Scientist: What surface does this antibody Fv cover on its target, the Clp protease adapter ClpS from Bacteroidales?

Colleague: A helical patch of mixed charged and hydrophobic side chains. The structures and every effect on binding are computational predictions, not measurements.

Scientist: The target is: MPQYKEQEGTGSKTRVKDEEPDMYDVVMLNDDFTTMDFVVEVLRTVFFHNQPAAERIMLAIHKKGQSVVGTYTLDIAESKQHKAMQMAQAEGFPLRVKVQPHKG

The starting binder, numbered sequentially along each chain, is: VH: EVQLLESGGGLVQPGGSLRLSCAASGFTIRTYDMSWVRQAPGKGLEWVSAIDWDEGETYYADSVKGRFTISRDNSKNTLYLQMNSLRAEDTAVYYCAKISLFALYWGQGTLVTVSS VL: DIQMTQSPSSLSASVGDRVTITCRASQSIDFLLNWYQQKPGKAPKLLIYAADDLESGVPSRFSGSGSGTDFTLTISSLQPEDFATYYCQQMDDNSLATFGQGTKVEIK

The two are predicted to dock like this:
């Protein structure tokens, strides 16, 4: 996937969008064992949502089975996926987090 | 055992001021938005004010804007409502509430009576 | 501003009856609708959050349903302790709460 390129000097022209990096959704899935409080903690500390936003996303996961928790470049999305699952494993929760191409 | 205990209610003349306090125990208010809701005698519930967990924003019902000020002191685990220029229609039981999951978790209430 | 309309404003029922209370929002609020019970002289108590999630310690005879604009609180078999006033409530992203006007459930 293309990375963002920082353009320097006068060699760059008005940007066409084919140089934009591909974006990826991080998706958190519901399960019957991971606690609501833990999900909110991950959303706040890994994905940097404020408290009410984290609670809204957590409720969406609970009601709809899953939710997008953030949209990033691939390397950032995978880093956040790994951190979230590492935190869950440390607490003994079976939380699943996946990375998928962002539509749009 | 999450508890919210309001205090500072009482009898006050129109145009007067009161400061309500809400002491929280069993949780820290630092991570939660907080709210005040009131209920006039024999009437329904009326939202009054809310404050973000990080004090980024404060919000007020139109009926109290410019007269009431919500604030918090996270080090004392306490929410406040400063009420100025009180009117007879401000007579109510005032409830402190924790906001969690877009729902309200209520304290016990404190009565404010505004009367000559 | 979102308006919340409860129906009915009061009802009379007997112990054992199935009771249904409705709440309509003036615009979509998704699933972010709460139900509270209030007994005379007491603070309101959360029964149901997020339209249909039962708060801990609330008896299973209480249930919620709906999404968008139309919501229902149901008491499947009314008990003596359920005679109270019930409020629906929504909260927007700015912590602005709007309550329905309440439904008083009385002994028939």
């Amino acid at each position: 996937m293309p990375q963002y390129k920082e353009q320097e000097g006068t060699g760059s022209k008005t940007r066409v969008k084919d140089e934009e990096p591909d974006m990826y959704d991080v998706v958190m899935l519901n399960d019957d064992f991971t606690t609501m409080d833990f999900v909110v903690e991950v959303l706040r500390t890994v994905f940097f949502h404020n408290q009410p936003a984290a609670e809204r996303i957590m409720l969406a996961i609970h009601k709809k089975g899953q939710s997008v928790v953030g949209t990033y470049t691939l390397d950032i999305a995978e880093s956040k996926q790994h951190k979230a699952m590492q935190m869950a494993q440390a607490e003994g929760f079976p939380l699943r987090v996946k990375v998928q191409p962002h539509k749009g | 055992e999450v508890q919210l205990l309001e205090s500072g209610g009482g009898l006050v003349q129109p145009g007067g001021s009161l400061r309500l306090s809400c002491a929280a125990s069993g949780f820290t208010i630092r991570t939660y938005d907080m709210s005040w809701v009131r209920q006039a005698p024999g009437k329904g519930l009326e939202w009054v004010s809310a404050i973000d967990w990080d004090e980024g924003e404060t919000y007020y019902a139109d009926s109290v804007k410019g007269r009431f000020t919500i604030s918090r002191d996270n080090s004392k685990n306490t929410l406040y409502l400063q009420m100025n220029s009180l009117r007879a229609e401000d007579t109510a039981v005032y409830y402190c509430a924790k906001i969690s999951l877009f729902a309200l978790y209520w304290g016990q209430g404190t009565l404010v009576t505004v009367s000559s | 501003d979102i308006q919340m309309t409860q129906s009915p404003s009061s009802l009379s029922a007997s112990v054992g009856d199935r009771v249904t209370i409705t709440c309509r929002a003036s615009q979509s609020i998704d699933f972010l609708l709460n139900w509270y019970q209030q007994k005379p002289g007491k603070a309101p108590k959360l029964l149901i959050y997020a339209a249909d999630d039962l708060e801990s310690g609330v008896p299973s005879r209480f249930s919620g349903s709906g999404s968008g604009t139309d919501f229902t609180l149901t008491i499947s078999s009314l008990q003596p302790e359920d005679f109270a006033t019930y409020y629906c409530q929504q909260m927007d992203d700015n912590s602005l709460a709007t309550f329905g006007q309440g439904t008083k459930v009385e002994i028939k």

Does heavy-chain F102S with light-chain L32A/D52Y improve recognition?

Colleague: No, predicted recognition worsens sharply. In the starting design, heavy-chain F102 rests against target R56, light-chain L32 grazes target R56 and L59, and light-chain D52 pairs with target K63. Losing bulk and charge may both hurt, but no reliable pose emerges.

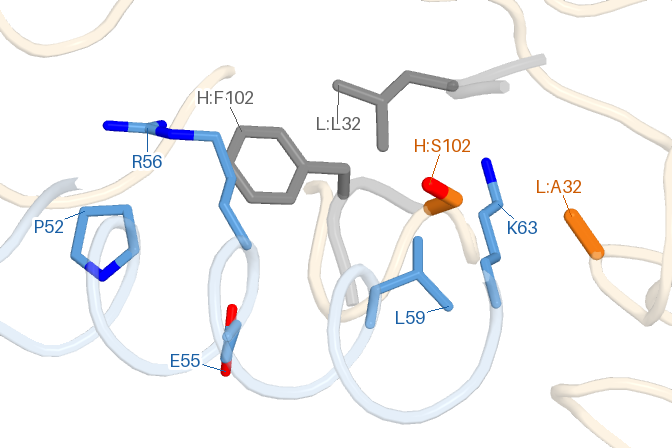
Heavy-chain F102S and light-chain L32A near target R56 and L59, with old side chains gray, new ones orange and target residues blue. The close-ups each come from a single predicted structure, whose polar contacts are dashed; the discussion ignores those that don't recur across predictions.

Scientist: Is heavy-chain F102Y with light-chain A50W/D93Y bad news for binding?

Colleague: Yes, very bad in the prediction, which leaves the pose uncertain. Light-chain A50 lies against target L59, where tryptophan may not fit, and tyrosine cannot reproduce light-chain D93's salt bridge to target R56.

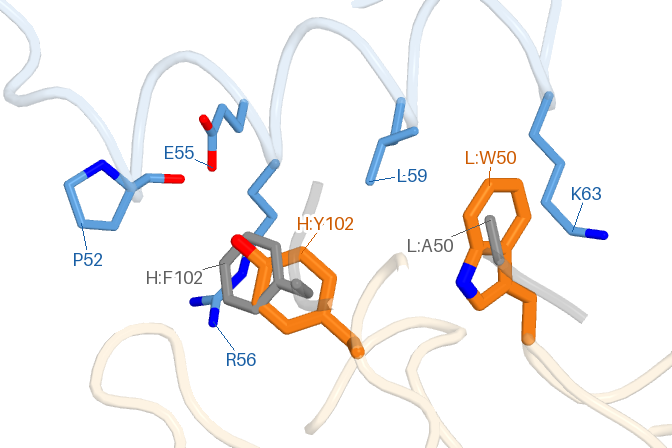
Heavy-chain F102Y and light-chain A50W near target R56, L59 and K63.

Scientist: Would heavy-chain L101N with light-chain D93E hold on more firmly?

Colleague: No, the expected hold is about the same, so the lead stays. Heavy-chain N101 keeps the backbone hydrogen bond to target E55, while its packing shifts to target L59. Light-chain E93, still acidic, preserves the salt bridge to target R56. Heavy-chain W53 and S100 lose contacts with target N50 and E55, respectively.

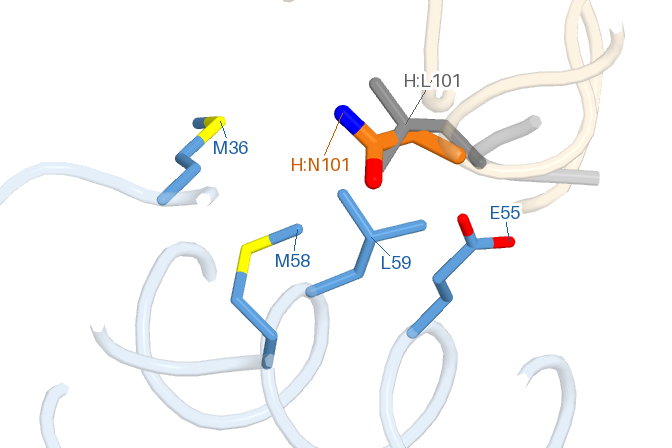
Heavy-chain L101N near target E55 and L59.

Scientist: Heavy-chain L101S with light-chain F31I/D52S: stronger or weaker?

Colleague: Much weaker, as modelled. Light-chain F31 spreads across target L59, K63 and K64, and isoleucine offers less surface. The serines give up heavy-chain L101's bulk and light-chain D52's charge. Without a dependable pose, the cause stays open.

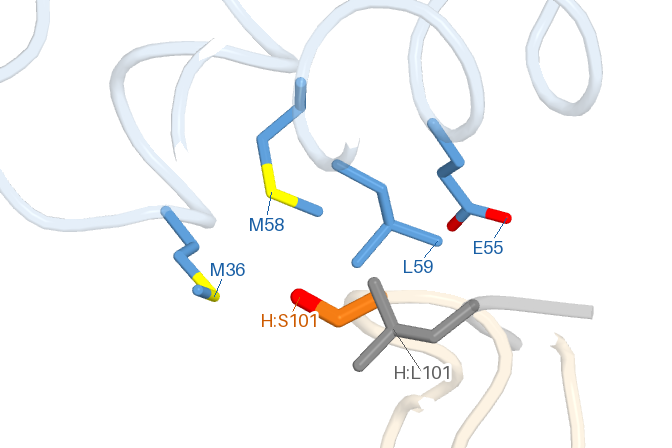
Heavy-chain L101S near target E55, M58 and L59.

Scientist: What happens with heavy-chain S100N/F102T and light-chain L32T/Y49W?

Colleague: Predicted binding drops steeply, with no trustworthy pose. Threonines replace two hydrophobic side chains near target R56, and light-chain Y49 grows where it meets target L59. Either could disturb the fit.

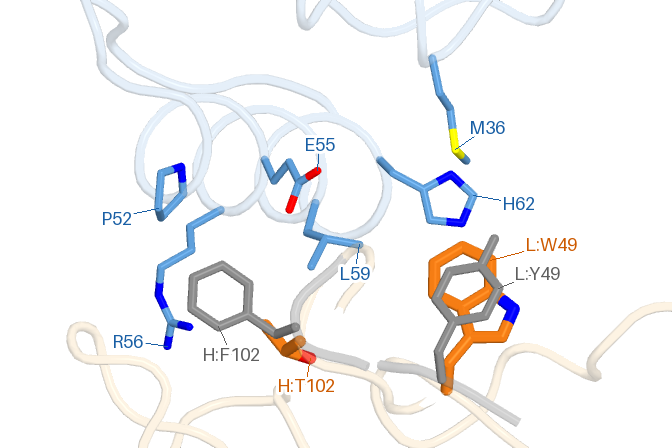
Heavy-chain F102T and light-chain Y49W near target R56 and L59.

Scientist: Does heavy-chain S100M/F102M lose affinity?

Colleague: No, computed affinity is preserved, and the lead stands. M100 only brushes target E55, giving up serine's hydrogen bond, while M102 leans on target L59 instead of R56. A flexible hydrophobic side chain can apparently stand in for the ring.

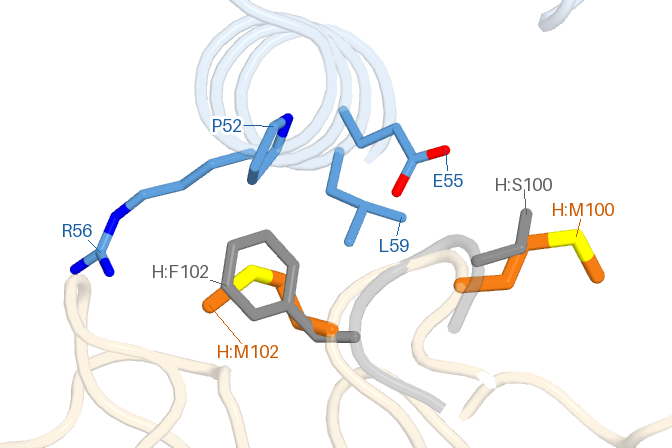
Heavy-chain S100M/F102M near target E55, R56 and L59.

Scientist: Does heavy-chain T31A/I99P with light-chain F31W improve recognition?

Colleague: No, predicted recognition is far poorer, and the binder has no clear placement. Heavy-chain T31 and I99 hardly reach the target, but proline could distort CDR-H3, and tryptophan could crowd light-chain F31's seat on target L59.

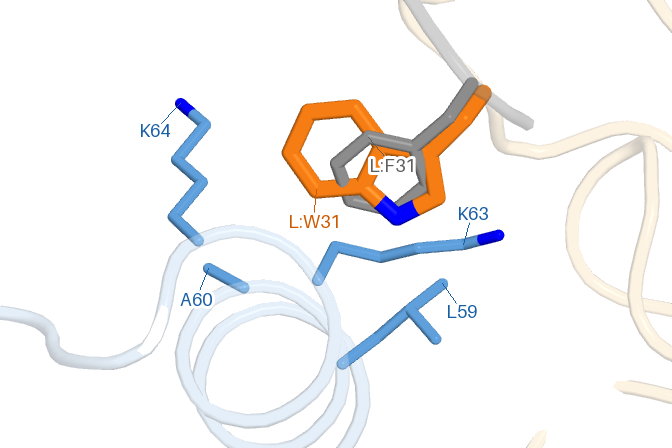
Light-chain F31W near target L59, K63 and K64.

Scientist: Is heavy-chain S100T with light-chain D30S/Y49D bad news?

Colleague: Yes, predicted binding suffers badly and the pose is unresolved. Light-chain D30 loses the charge that pairs with target K64, and light-chain Y49D would put an acid beside hydrophobic target L59, plausibly a poor match.

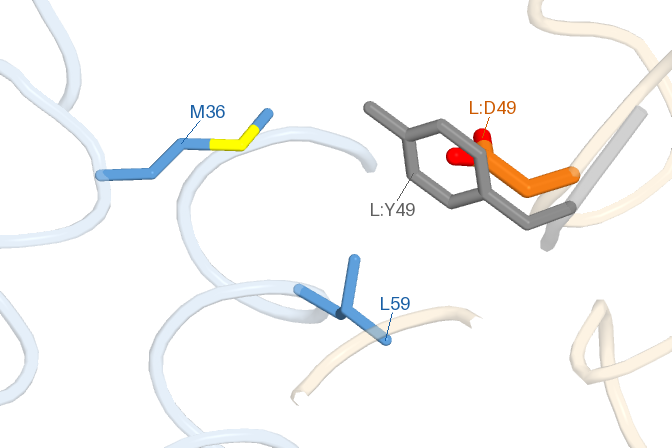
Light-chain Y49D, overlaid on the earlier pose, near target M36 and L59.

Scientist: Would heavy-chain T31R/L101F grip more firmly?

Colleague: Yes, more firmly in the model, and this becomes the current lead. L101 contacts only target E55, whereas F101 keeps that backbone hydrogen bond and also reaches target M36, V40, M58 and L59. Heavy-chain R31 makes no lasting contact, and light-chain D30's salt bridge disappears. Covering that hydrophobic cluster seems the likely benefit, though neither change appears alone.

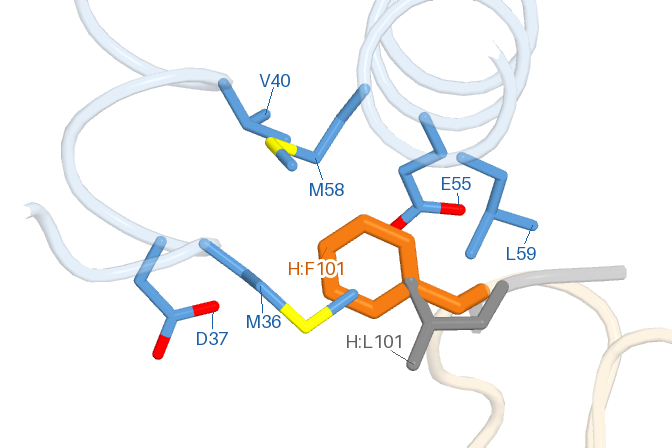
Heavy-chain L101F near target M36, V40, E55, M58 and L59.

Scientist: Light-chain D53N: stronger or weaker?

Colleague: Weaker, by prediction, so it is dropped. Asparagine keeps the hydrogen bond to target H62 but loses the salt bridge to target K63. The cost probably comes from removing charge while adding nothing.

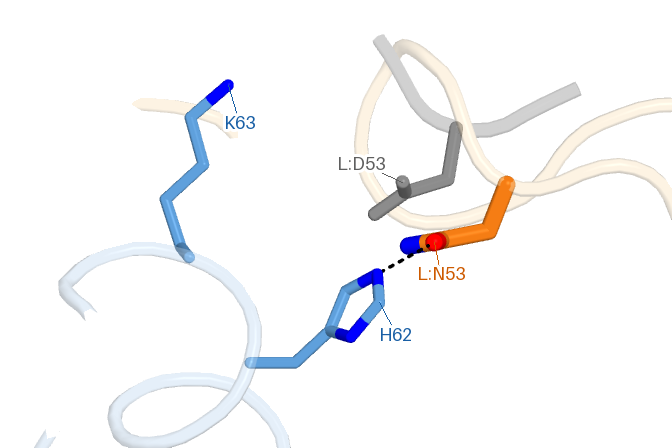
Light-chain D53N near target H62 and K63.

Scientist: What happens with heavy-chain S100Y?

Colleague: Predicted binding goes up, and this candidate takes the lead. By now serine only skims target E55. Tyrosine reaches target D37, packing against it and forming a hydrogen bond. Length combined with a polar tip seems to suit this spot.

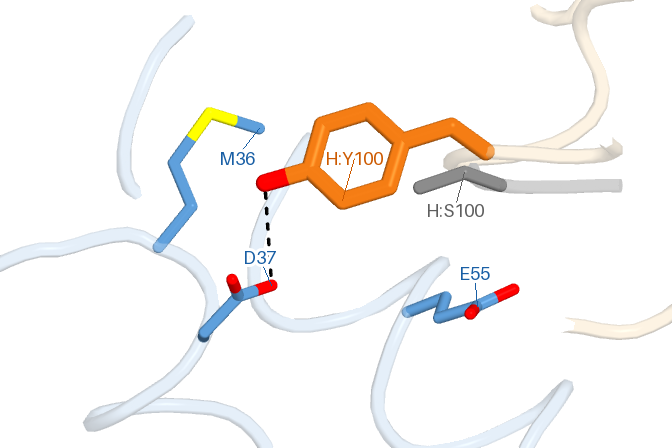
Heavy-chain S100Y near target M36, D37 and E55.

Scientist: Does heavy-chain D52N/L104F with light-chain S95G lose affinity?

Colleague: No, it gains predicted affinity, and all three are carried forward. None contacts the target consistently, before or after. Heavy-chain W53 newly meets target R44, perhaps through shifted loops, but the contacts don't really explain the gain.

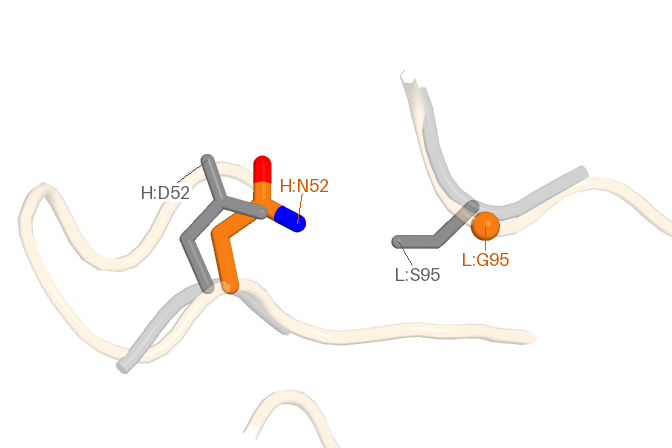
Heavy-chain D52N and light-chain S95G, with no target residue close enough to draw.

Scientist: Does light-chain F31H/D52N/D53Y/D93P improve recognition?

Colleague: No, modelled recognition collapses, leaving no credible pose. Three salt-bridging acids go at once, two facing target K63 and one facing target R56. Histidine also brings polarity against target L59 and A60. Their separate costs are unknown.

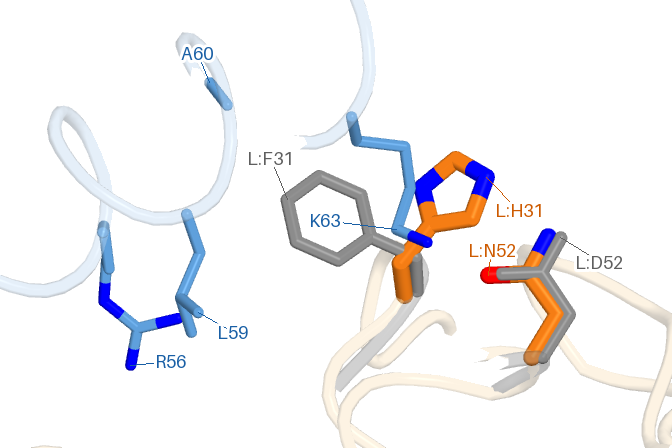
Light-chain F31H/D52N, overlaid on the earlier pose, near target L59, A60 and K63.

Scientist: Is heavy-chain F101L/F102Y with light-chain L32F bad news?

Colleague: Yes, it is predicted to bind far less well. Heavy-chain L101 no longer reaches target M36 or V40. Heavy-chain Y102 hydrogen-bonds to target R56 but abandons target P52, E55 and L59, while light-chain F32 moves from target R56 to L59. Thinner hydrophobic coverage plausibly outweighs the new bonding.

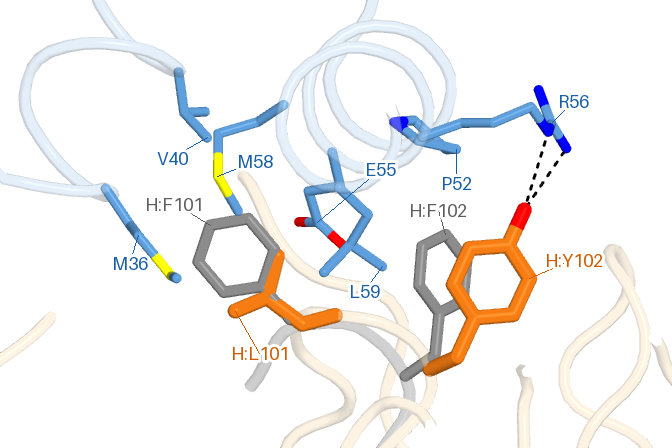
Heavy-chain F101L/F102Y near target M36, V40, R56 and L59.

Scientist: Would heavy-chain W53M with light-chain L32Y/Y49R/D53W hold on more firmly?

Colleague: Yes, a firmer hold is predicted, making it the current lead. Light-chain W53 trades the salt bridge to target K63 for packing against target M36, L59 and H62, a compensation asparagine lacks. Light-chain Y32 adds contact with target L59 and a hydrogen bond to the backbone of target R56. Light-chain R49 largely withdraws from target L59, and heavy-chain M53 keeps target Q51 but loses R44. No single change can claim the credit.

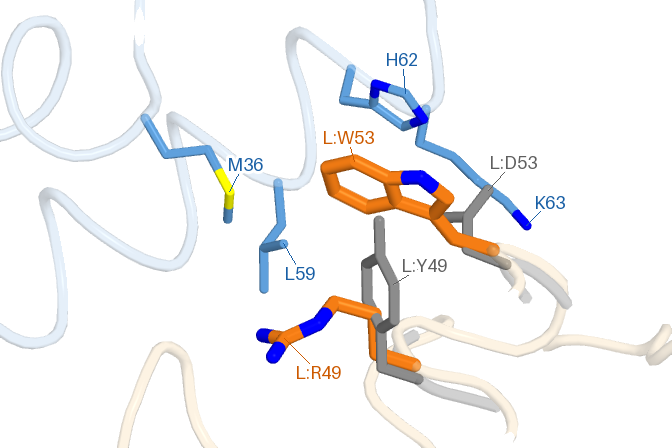
Light-chain Y49R/D53W near target M36, L59, H62 and K63.

Scientist: Which design is best overall?

Colleague: That one, predicted to bind far better than the start, with a confidently modelled interface. It carries heavy-chain T31R/D52N/W53M/S100Y/L101F/L104F and light-chain L32Y/Y49R/D53W/S95G.

Its sequence is: VH: EVQLLESGGGLVQPGGSLRLSCAASGFTIRRYDMSWVRQAPGKGLEWVSAINMDEGETYYADSVKGRFTISRDNSKNTLYLQMNSLRAEDTAVYYCAKIYFFAFYWGQGTLVTVSS VL: DIQMTQSPSSLSASVGDRVTITCRASQSIDFYLNWYQQKPGKAPKLLIRAADWLESGVPSRFSGSGSGTDFTLTISSLQPEDFATYYCQQMDDNGLATFGQGTKVEIK

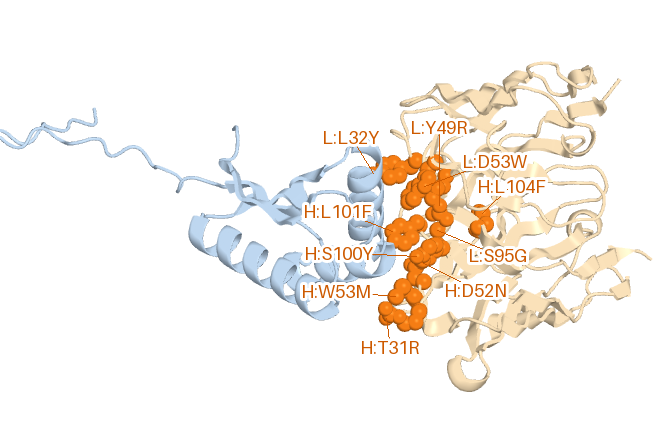
The final complex, with the target pale blue, the binder pale orange and changed side chains as orange spheres.

Scientist: So what does this target want?

Colleague: The predictions favor aromatic coverage of its hydrophobic center: heavy-chain F101 over target M36, V40, M58 and L59, with heavy-chain F102 and light-chain F31, Y32 and W53 also surrounding L59. Heavy-chain position 100 favors tyrosine reaching target D37. Acids suit the basic rim, with light-chain D52 facing target K63, light-chain D93 facing target R56, and heavy-chain D54 facing target R44.

The predictions disfavor removing those light-chain acids or giving up a salt bridge without new packing. Small polar residues at heavy-chain 102 and replacements for light-chain F31 also look risky, though that evidence comes only from combined changes.